The target is the bacterial sulfur reduction protein DsrE.

Target sequence: MVKVQEPVKESFVILCASGFDHVARAKSALMFAALAAAAEYHTVVYCIQQGVDIMVRGAIQEYEKEHPSKPSLSQRLKEALDEGVEILCCSQTMENKGLTEEDLIEGARVSGAMTLIDITVDAKGVLCF

Starting minibinder sequence: SKERSEESKEGFLEMAMEFMQALMDGSDGNFDEMSDAEWEKIMEELWPAFQEFKQKLFERRQS

The two are predicted to dock like this:
């Protein structure tokens, strides 16, 4: 009996610790995520620390009222989501900030530390921002 | 195709390595002390290469 194995898409991980404290880095994180996904990696942005803040519903829009920039953080996020980038937010960071999954944008969800370890072990590469 | 997917991945990795090299050169290896302005300057210098790469990815995906 022969089982046909489906191809496993290679993955790439972007670990994003930067948010509104380092917007230039957060933009780069999302840009590389979109490019990795466009290059056909299964791409994950895993957010910790300040990186979680940019995934809170409405937060980027409020930031941009006071800080217009080109390209904008909202543009980078849209590009990444359009390419199918998966966005995960660290459950411990969420808990420390008093956030729940309902506070996140639709394209992001909560994930634990063991998931981060598992995805980085399997990834073809990891970039940190 | 599989060959085109592999070329796209190789191109992405080469670009990522160029980015990392530019950060290393600009920071003397101390990324924690790099300001947003210094970071943005490096990204501006690499922007033409990023745009060219994005165009090549788009063209490859259409074939």
């Amino acid at each position: 009996m022969v089982k046909v194995q489906e191809p496993v898409k290679e993955s790439f991980v972007i670990l994003c610790a930067s948010g509104f404290d380092h917007v230039a880095r957060a933009k780069s994180a999302l840009m590389f995520a979109a490019l990795a996904a466009a290059a056909e990696y299964h791409t994950v942005v895993y957010c910790i620390q300040q990186g979680v803040d940019i995934m809170v519903r409405g937060a980027i829009q409020e930031y941009e009222k006071e800080h217009p920039s080109k390209p904008s953080l909202s543009q980078r996020l849209k590009e990444a989501l359009d390419e199918g980038v998966e966005i995960l937010c660290c459950s411990q960071t969420m808990e420390n900030k008093g956030l729940t999954e309902e506070d996140l944008i639709e394209g992001a969800r909560v994930s634990g530390a063991m998931t981060l370890i598992d995805i980085t072990v399997d990834a073809k590469g990891v970039l940190c921002f | 195709s599989k060959e085109r997917s592999e070329e796209s991945k190789e191109g992405f990795l080469e670009m990522a390595m160029e980015f990392m090299q530019a950060l290393m050169d600009g920071s003397d290896g101390n990324f924690d002390e790099m300001s947003d302005a210094e970071w943005e300057k490096i990204m501006e210098e690499l922007w033409p290469a990023f745009q060219e790469f994005k165009q090549k990815l788009f063209e490859r995906r259409q074939s």

All structures and binding changes described here are computed predictions, not laboratory measurements.

## Variant 1: F12→L

The starting design is the first reference, the best design so far, on which a variant is built and judged. In its first helix, F12→L replaces a ring that nestles among target F12, F32, L35, A36, A39 and Y41. The predicted interaction loses strength against the reference. Leucine no longer reaches target F32 or A39, which suggests that this hydrophobic patch needs the larger ring to fill it. The binder keeps F12.

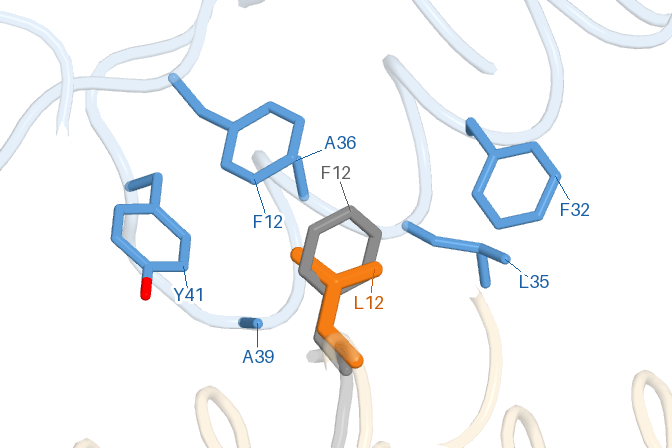
Binder F12→L, with the old side chain in gray, the new one in orange, and target F12, F32, L35, A36, A39 and Y41 in blue. Each close-up shows one of several predicted models, with close polar atoms joined by dashes; the description keeps to bonds found in a majority of the models.

## Variant 2: S8→T/D36→N

Binder S8, in helix 1, rests on target A39. Binder D36, in helix 2, lies against target A24 and hydrogen bonds to target H22 and the V23 backbone. When S8→T/D36→N is introduced, predicted binding is weakened, and the pair is dropped.

Threonine keeps the contact serine made. Asparagine bonds to the backbone of target V23 and A24 but releases H22, and binder M34 loses its backbone bond to target R25. These polar losses are a plausible cause, although neither replacement is tested alone.

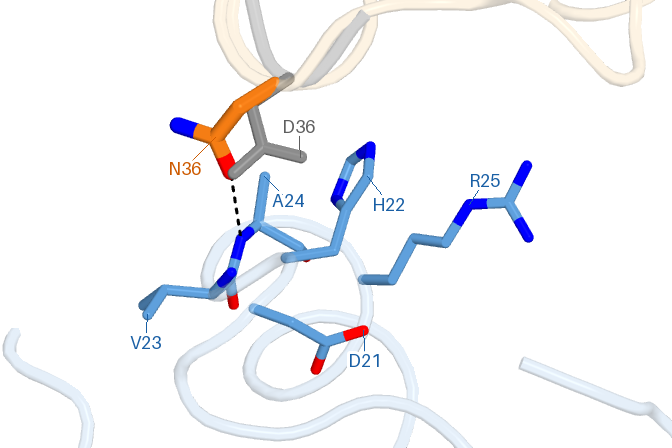
Binder D36→N beside target H22, V23, A24 and R25.

## Variant 3: S5→Y

Early in helix 1, binder S5 hydrogen bonds to target E40. Should S5→Y be adopted, the target is expected to be held more weakly. Tyrosine leans on that glutamate without bonding to it. Binder E6 also ceases to sit near the like charge of target E10, but this apparently does not repay the lost bond. Serine stays.

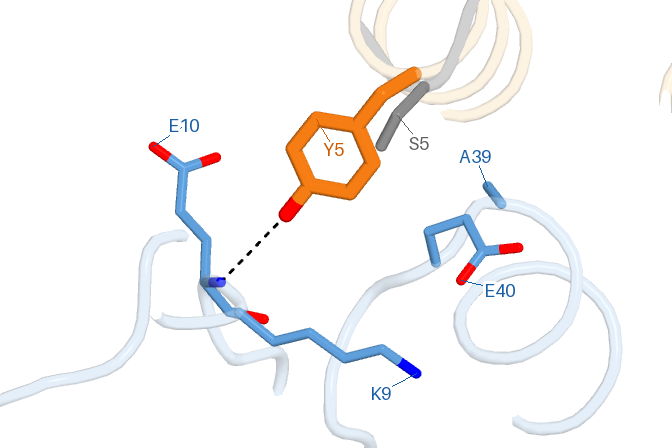
Binder S5→Y near target E10, A39 and E40.

## Variant 4: M34→L/E40→D

Binder M34, in the loop between the helices, makes a backbone hydrogen bond to target R25. Binder E40, in helix 2, touches target A24 and forms a salt bridge with target K27. Modelled binding after M34→L/E40→D moves upward, and this variant becomes the reference.

The backbone bond persists, while the shorter aspartate gives up the salt bridge. Binder L13 gains target Y41, but binder M43 and W47 ease away from target M31 and R76, respectively. These contacts do not readily explain the gain, and neither replacement can be credited alone.

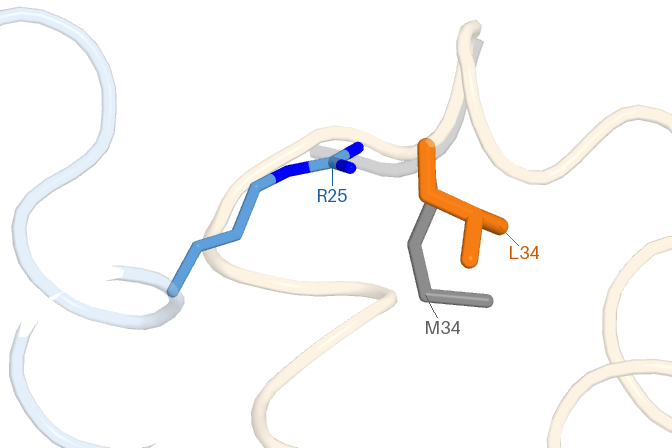
Binder M34→L next to target R25.

## Variant 5: M43→E

In helix 2, binder M43 now only grazes target S28, M31 and F32. M43→E is estimated to diminish binding, so methionine stays. Glutamate adds a hydrogen bond to target S28, packing on M31 and a salt bridge with R76, while several helix 1 contacts rearrange. One reading is that stripping water from a charge beside a hydrophobic surface costs more than the new bonds return.

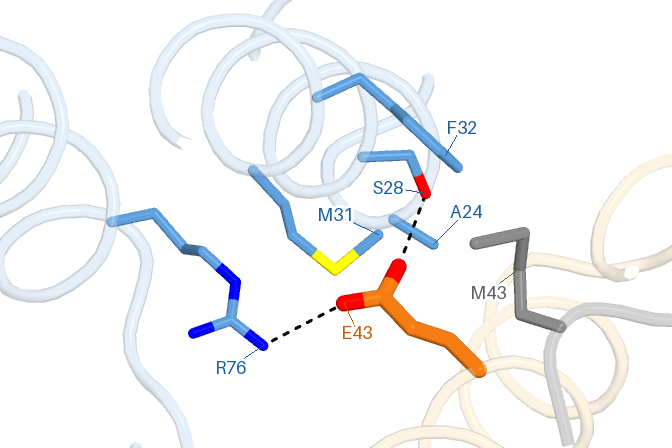
Binder M43→E with target S28, M31, F32 and R76.

## Variant 6: E33→Q/K54→R

Binder E33, in the loop, brushes target R25, and binder K54, in helix 2, lies against target L35. The E33→Q/K54→R variant is predicted to keep about the strength of the reference. Both contacts persist, though arginine sits near the like charge of target R76. The pair seems tolerated because the packing changes little, and it is not carried forward.

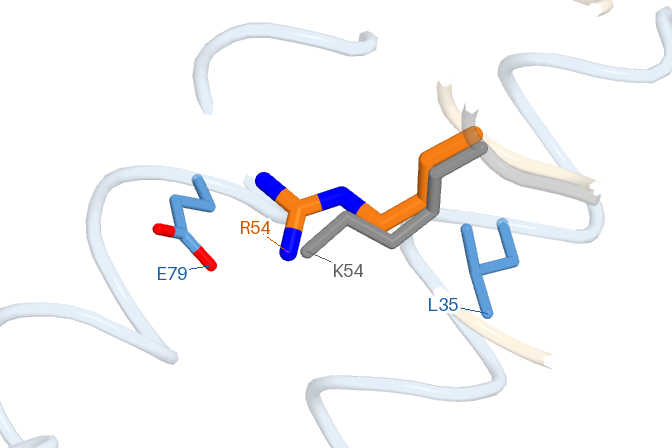
Binder K54→R near target L35 and E79.

## Variant 7: D40→W

Binder D40, in helix 2, has only a glancing contact with target A24. With D40→W introduced into the reference, computed binding is weakened. Tryptophan finds no stable partner on the target, so it probably adds exposed hydrophobic bulk for no return. Aspartate is retained.

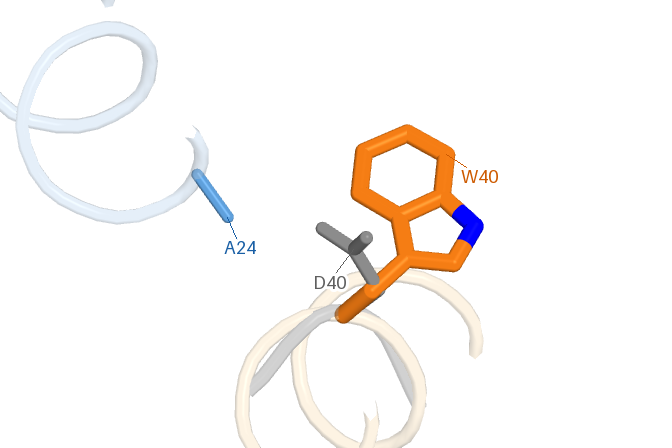
Binder D40→W with target A24.

## Variant 8: M15→D/R61→M

Binder M15, in helix 1, sits against target F32 and L35, while binder R61, late in helix 2, forms a salt bridge with target E83. With M15→D/R61→M, the target is expected to be held far more weakly, and the reference stands.

The binder cannot be placed reliably, so no new contacts can be read. A charge facing hydrophobic residues and the removal of a salt bridge could each contribute.

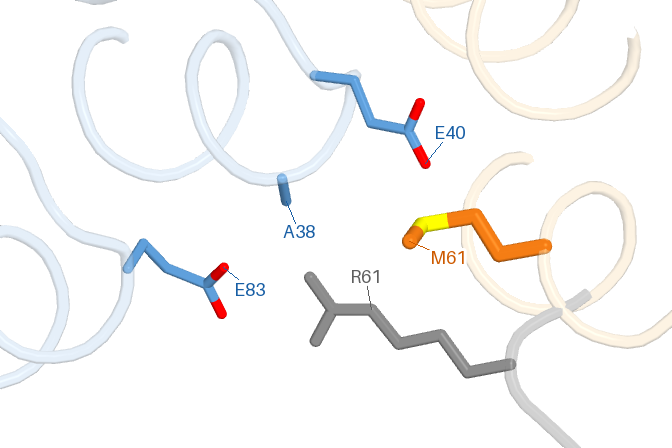
Binder R61→M, overlaid on the reference pose, with target A38, E40 and E83.

## Variant 9: F12→L/D36→E

Binder F12 fills the patch around target F32, L35 and Y41, and binder D36 bonds to target H22 and the V23 backbone. After F12→L/D36→E, predicted binding moves sharply downward, and neither replacement is kept.

The arrangement of the complex becomes uncertain. Leucine was already unfavorable alone in the starting design, and the longer glutamate may compound the damage by misplacing the carboxylate at a second anchor.

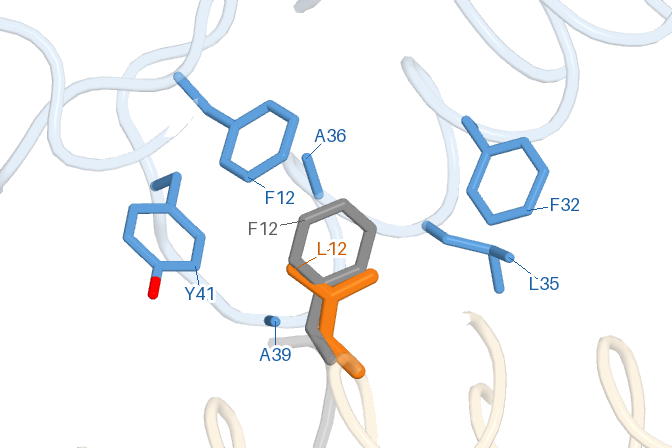
Binder F12→L among target F12, F32, L35 and Y41.

## Variant 10: F19→V

Binder F19, in helix 1, meets target F32, L127 and F129. The calculation estimates that F19→V diminishes binding. Valine reaches only F32 of these, and binder L13 and F50 lose contacts with target Y41 and F32, respectively. A short, branched side chain seems unable to span this patch, and phenylalanine stays.

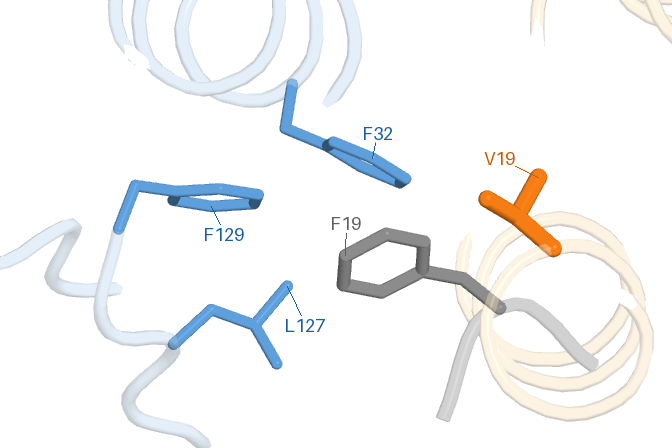
Binder F19→V facing target F32, L127 and F129.

## Variant 11: S8→N/D32→E

Binder S8 touches target A39, and binder D32, in the loop, skims target R25. The modelled interaction of the S8→N/D32→E variant gains strength, making it the new reference.

Asparagine keeps target A39 and adds a hydrogen bond to target E40, which also gains a salt bridge from binder R4. The new glutamate remains peripheral, and binder L13 loses target Y41. Richer polar bonding around target E40 is the likely benefit, though the two replacements are not separated.

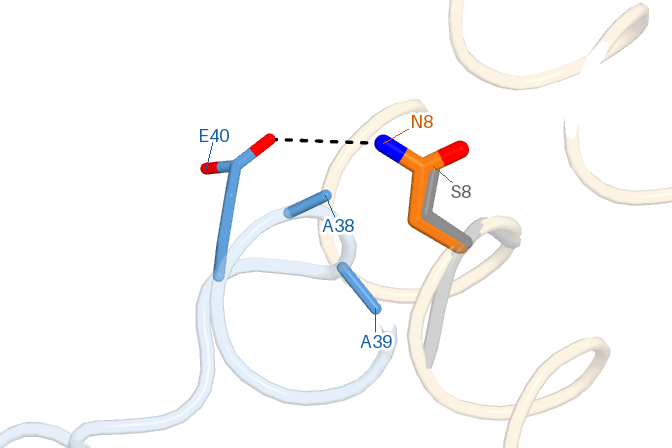
Binder S8→N beside target A38, A39 and E40.

## Variant 12: F50→V

Binder F50, in helix 2, presses on target M31 and F32. When F50→V is introduced, predicted binding is improved, and the variant takes over as the reference. Valine retains target M31, while binder L46 now meets target F32. Removing the ring may let the helix settle more comfortably, so a larger hydrophobic residue need not be a better fit.

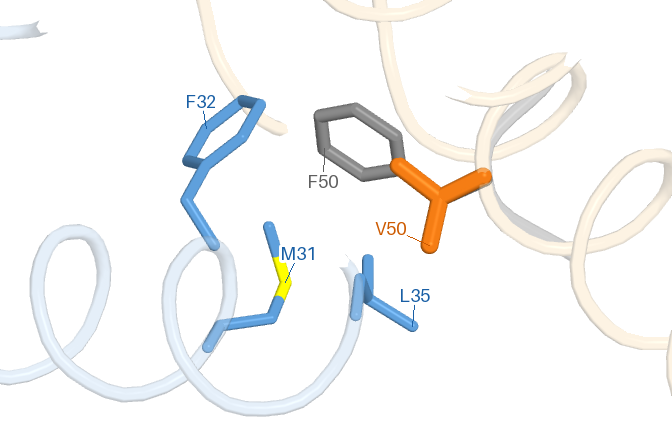
Binder F50→V with target M31, F32 and L35.

## Variant 13: K9→E/L57→I

Binder K9, in helix 1, forms a salt bridge with target E10 and lies along target E40 and Y41. Binder L57, in helix 2, touches target A38. Should K9→E/L57→I be adopted, the predicted hold on the target is weaker, so both are set aside.

Isoleucine keeps target A38, but glutamate retains only target Y41, and binder S5 loses its bond to target E40. Charge reversal beside two acidic target residues is the likelier cause.

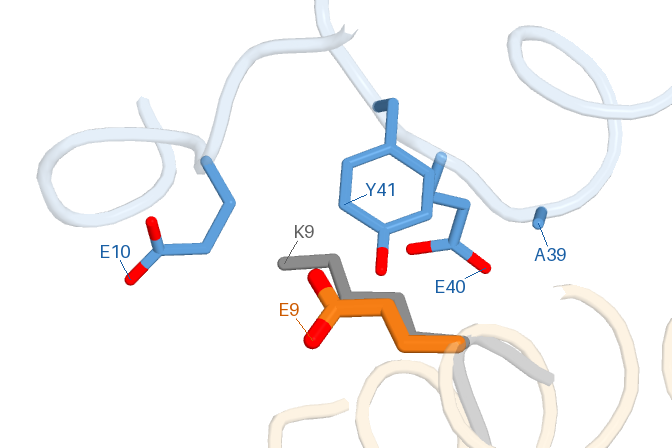
Binder K9→E near target E10, E40 and Y41.

## Variant 14: F19→W/L34→I

In the current reference, binder F19 contacts target F32 and F129, and binder L34 makes the backbone bond to target R25. Computed binding after F19→W/L34→I moves downward, leaving the reference in place.

Tryptophan adds target L127, the loop bond survives, and binder M43 closes on target S28 and M31. However, binder D36 loses a bond to the backbone of target A24. Either the larger ring or the branching in the loop may shift this polar anchor.

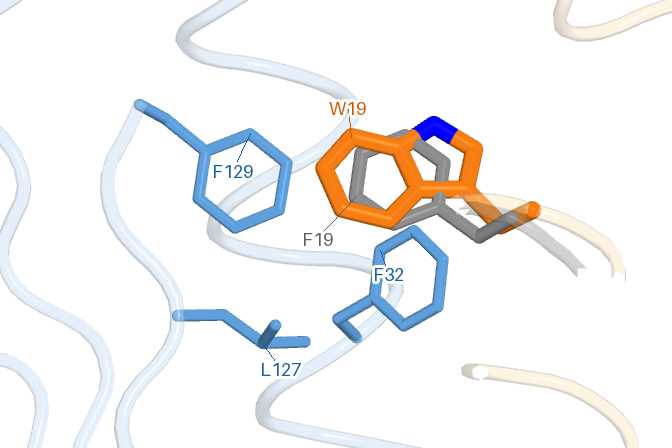
Binder F19→W against target F32, L127 and F129.

## Variant 15: M43→E

M43→E now enters the updated reference, where binder M43 still lightly touches target S28, M31 and F32. It is again estimated to diminish binding and is not kept. Glutamate bonds to target S28 and meets M31, this time without the R76 salt bridge, while binder M15 and V50 lose target F32 and M31, respectively. A loss in two backgrounds supports the idea that a carboxylate suits this site poorly.

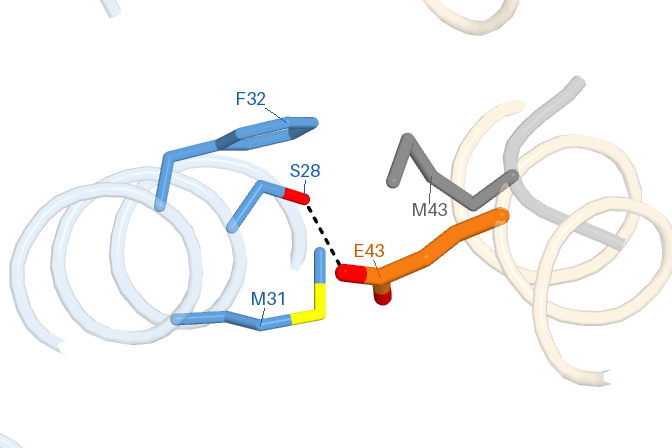
Binder M43→E beside target S28, M31 and F32.

## Variant 16: F19→Y

F19→Y adds a hydroxyl to the binder ring that rests on target F32 and F129. The predicted interaction loses strength against the reference. Tyrosine also reaches target L127, but binder L34 loses its backbone bond to target R25. With valine, tryptophan and tyrosine all in poorer variants, the retained phenylalanine appears to match this patch in both size and polarity.

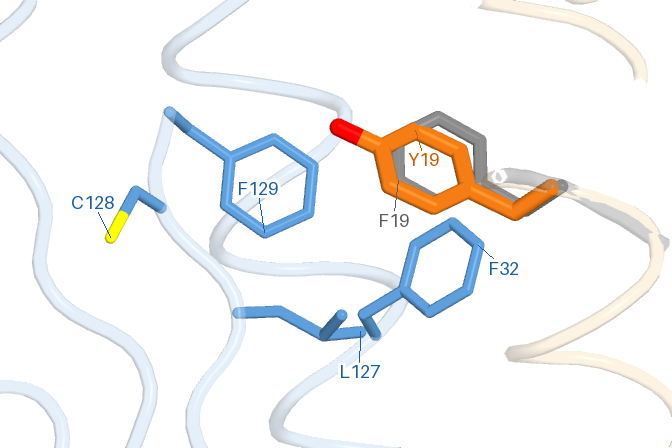
Binder F19→Y with target F32, L127, C128 and F129.

## Variant 17: L34→Q/L46→F

Binder L34 holds target R25 by a backbone bond, and binder L46, in helix 2, contacts target F32. When L34→Q/L46→F is introduced, modelled binding is weakened, and both leucines stay.

Phenylalanine keeps target F32, but glutamine only skims target H22 and R25, and binder R61 loses its salt bridge with target E83. A hydrophobic residue at binder position 34 may help shape the loop, though added bulk at 46 could also be responsible.

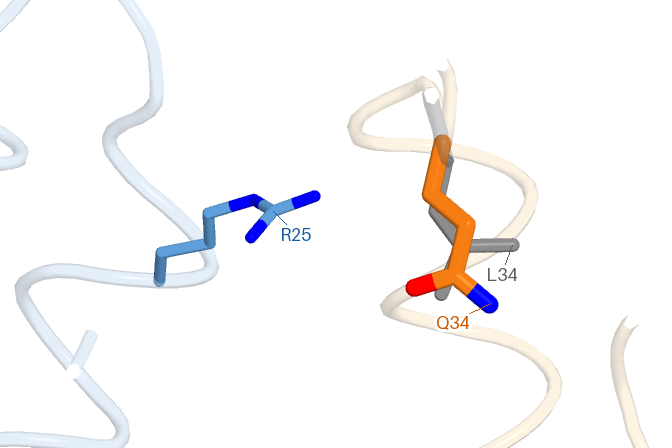
Binder L34→Q next to target R25.

## Variant 18: M43→W

M43→W places a large ring where the binder's methionine just reaches target S28, M31 and F32. Should it be adopted, the target is expected to be held far more weakly. Tryptophan settles on target M31 and F32, but binder D36 loses its bonds to the backbone of target V23 and A24. The ring may act as a wedge that lifts the start of helix 2, and methionine stays.

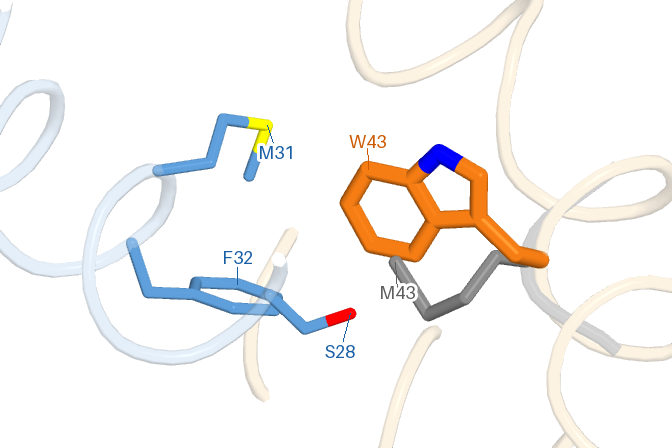
Binder M43→W facing target S28, M31 and F32.

## Variant 19: M15→L

Binder M15 lies against target F32 and L35. Predicted binding after M15→L moves upward, and this variant becomes the reference. Leucine keeps only target F32, which binder L46 releases, but binder L13 now engages target F12, Y41 and K124. The benefit may be indirect, with leucine allowing helix 1 to seat differently.

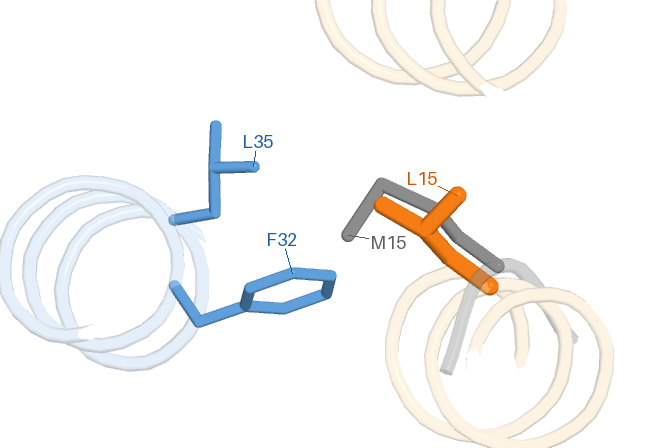
Binder M15→L with target F32 and L35.

## What the target wants from a binder

Variant 19 is the best design overall. It carries S8→N/M15→L/D32→E/M34→L/E40→D/F50→V and is predicted to bind far better than the start, with a confidently modelled interface.

Final sequence: SKERSEENKEGFLELAMEFMQALMDGSDGNFEELSDAEWDKIMEELWPAVQEFKQKLFERRQS

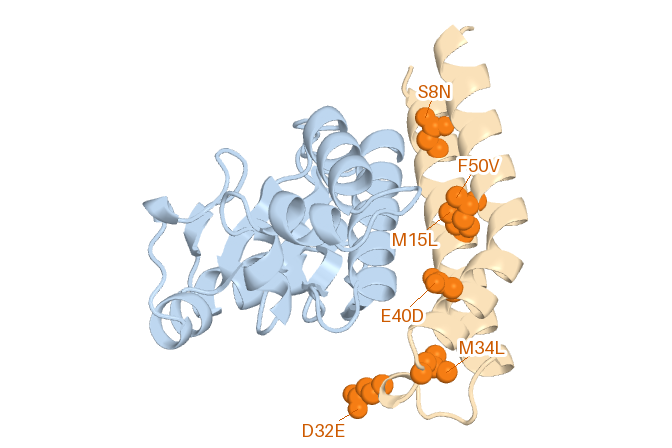
The final complex, with the target in pale blue, the binder in pale orange, and side chains that differ from the start as orange spheres.

The predictions favor a closely fitted hydrophobic center. Phenylalanines at binder positions 12 and 19 cover the target surface around F32, Y41 and F129, supported by leucine at binder 15 and a compact valine at binder 50. Binder W39 contacts target A24, R25, S28 and F129, although no variant tests it.

Around this center, they favor polar anchors. Binder S5 and N8 hydrogen bond to target E40, while the positive binder K9 and R61 pair with target E10 and E83. Binder D36 grips target H22 and the adjoining backbone, and the binder loop, with leucine at 34, makes backbone bonds to target R25. Most of these preferences rest on paired replacements and are less certain.

The predictions argue against acidic residues at binder position 43 and probably at 9 and 15, smaller side chains at 12 or 19, larger rings at 19, and aromatic bulk at 5, 40 or 43. Added local contacts tend not to help when they come at the cost of an existing anchor.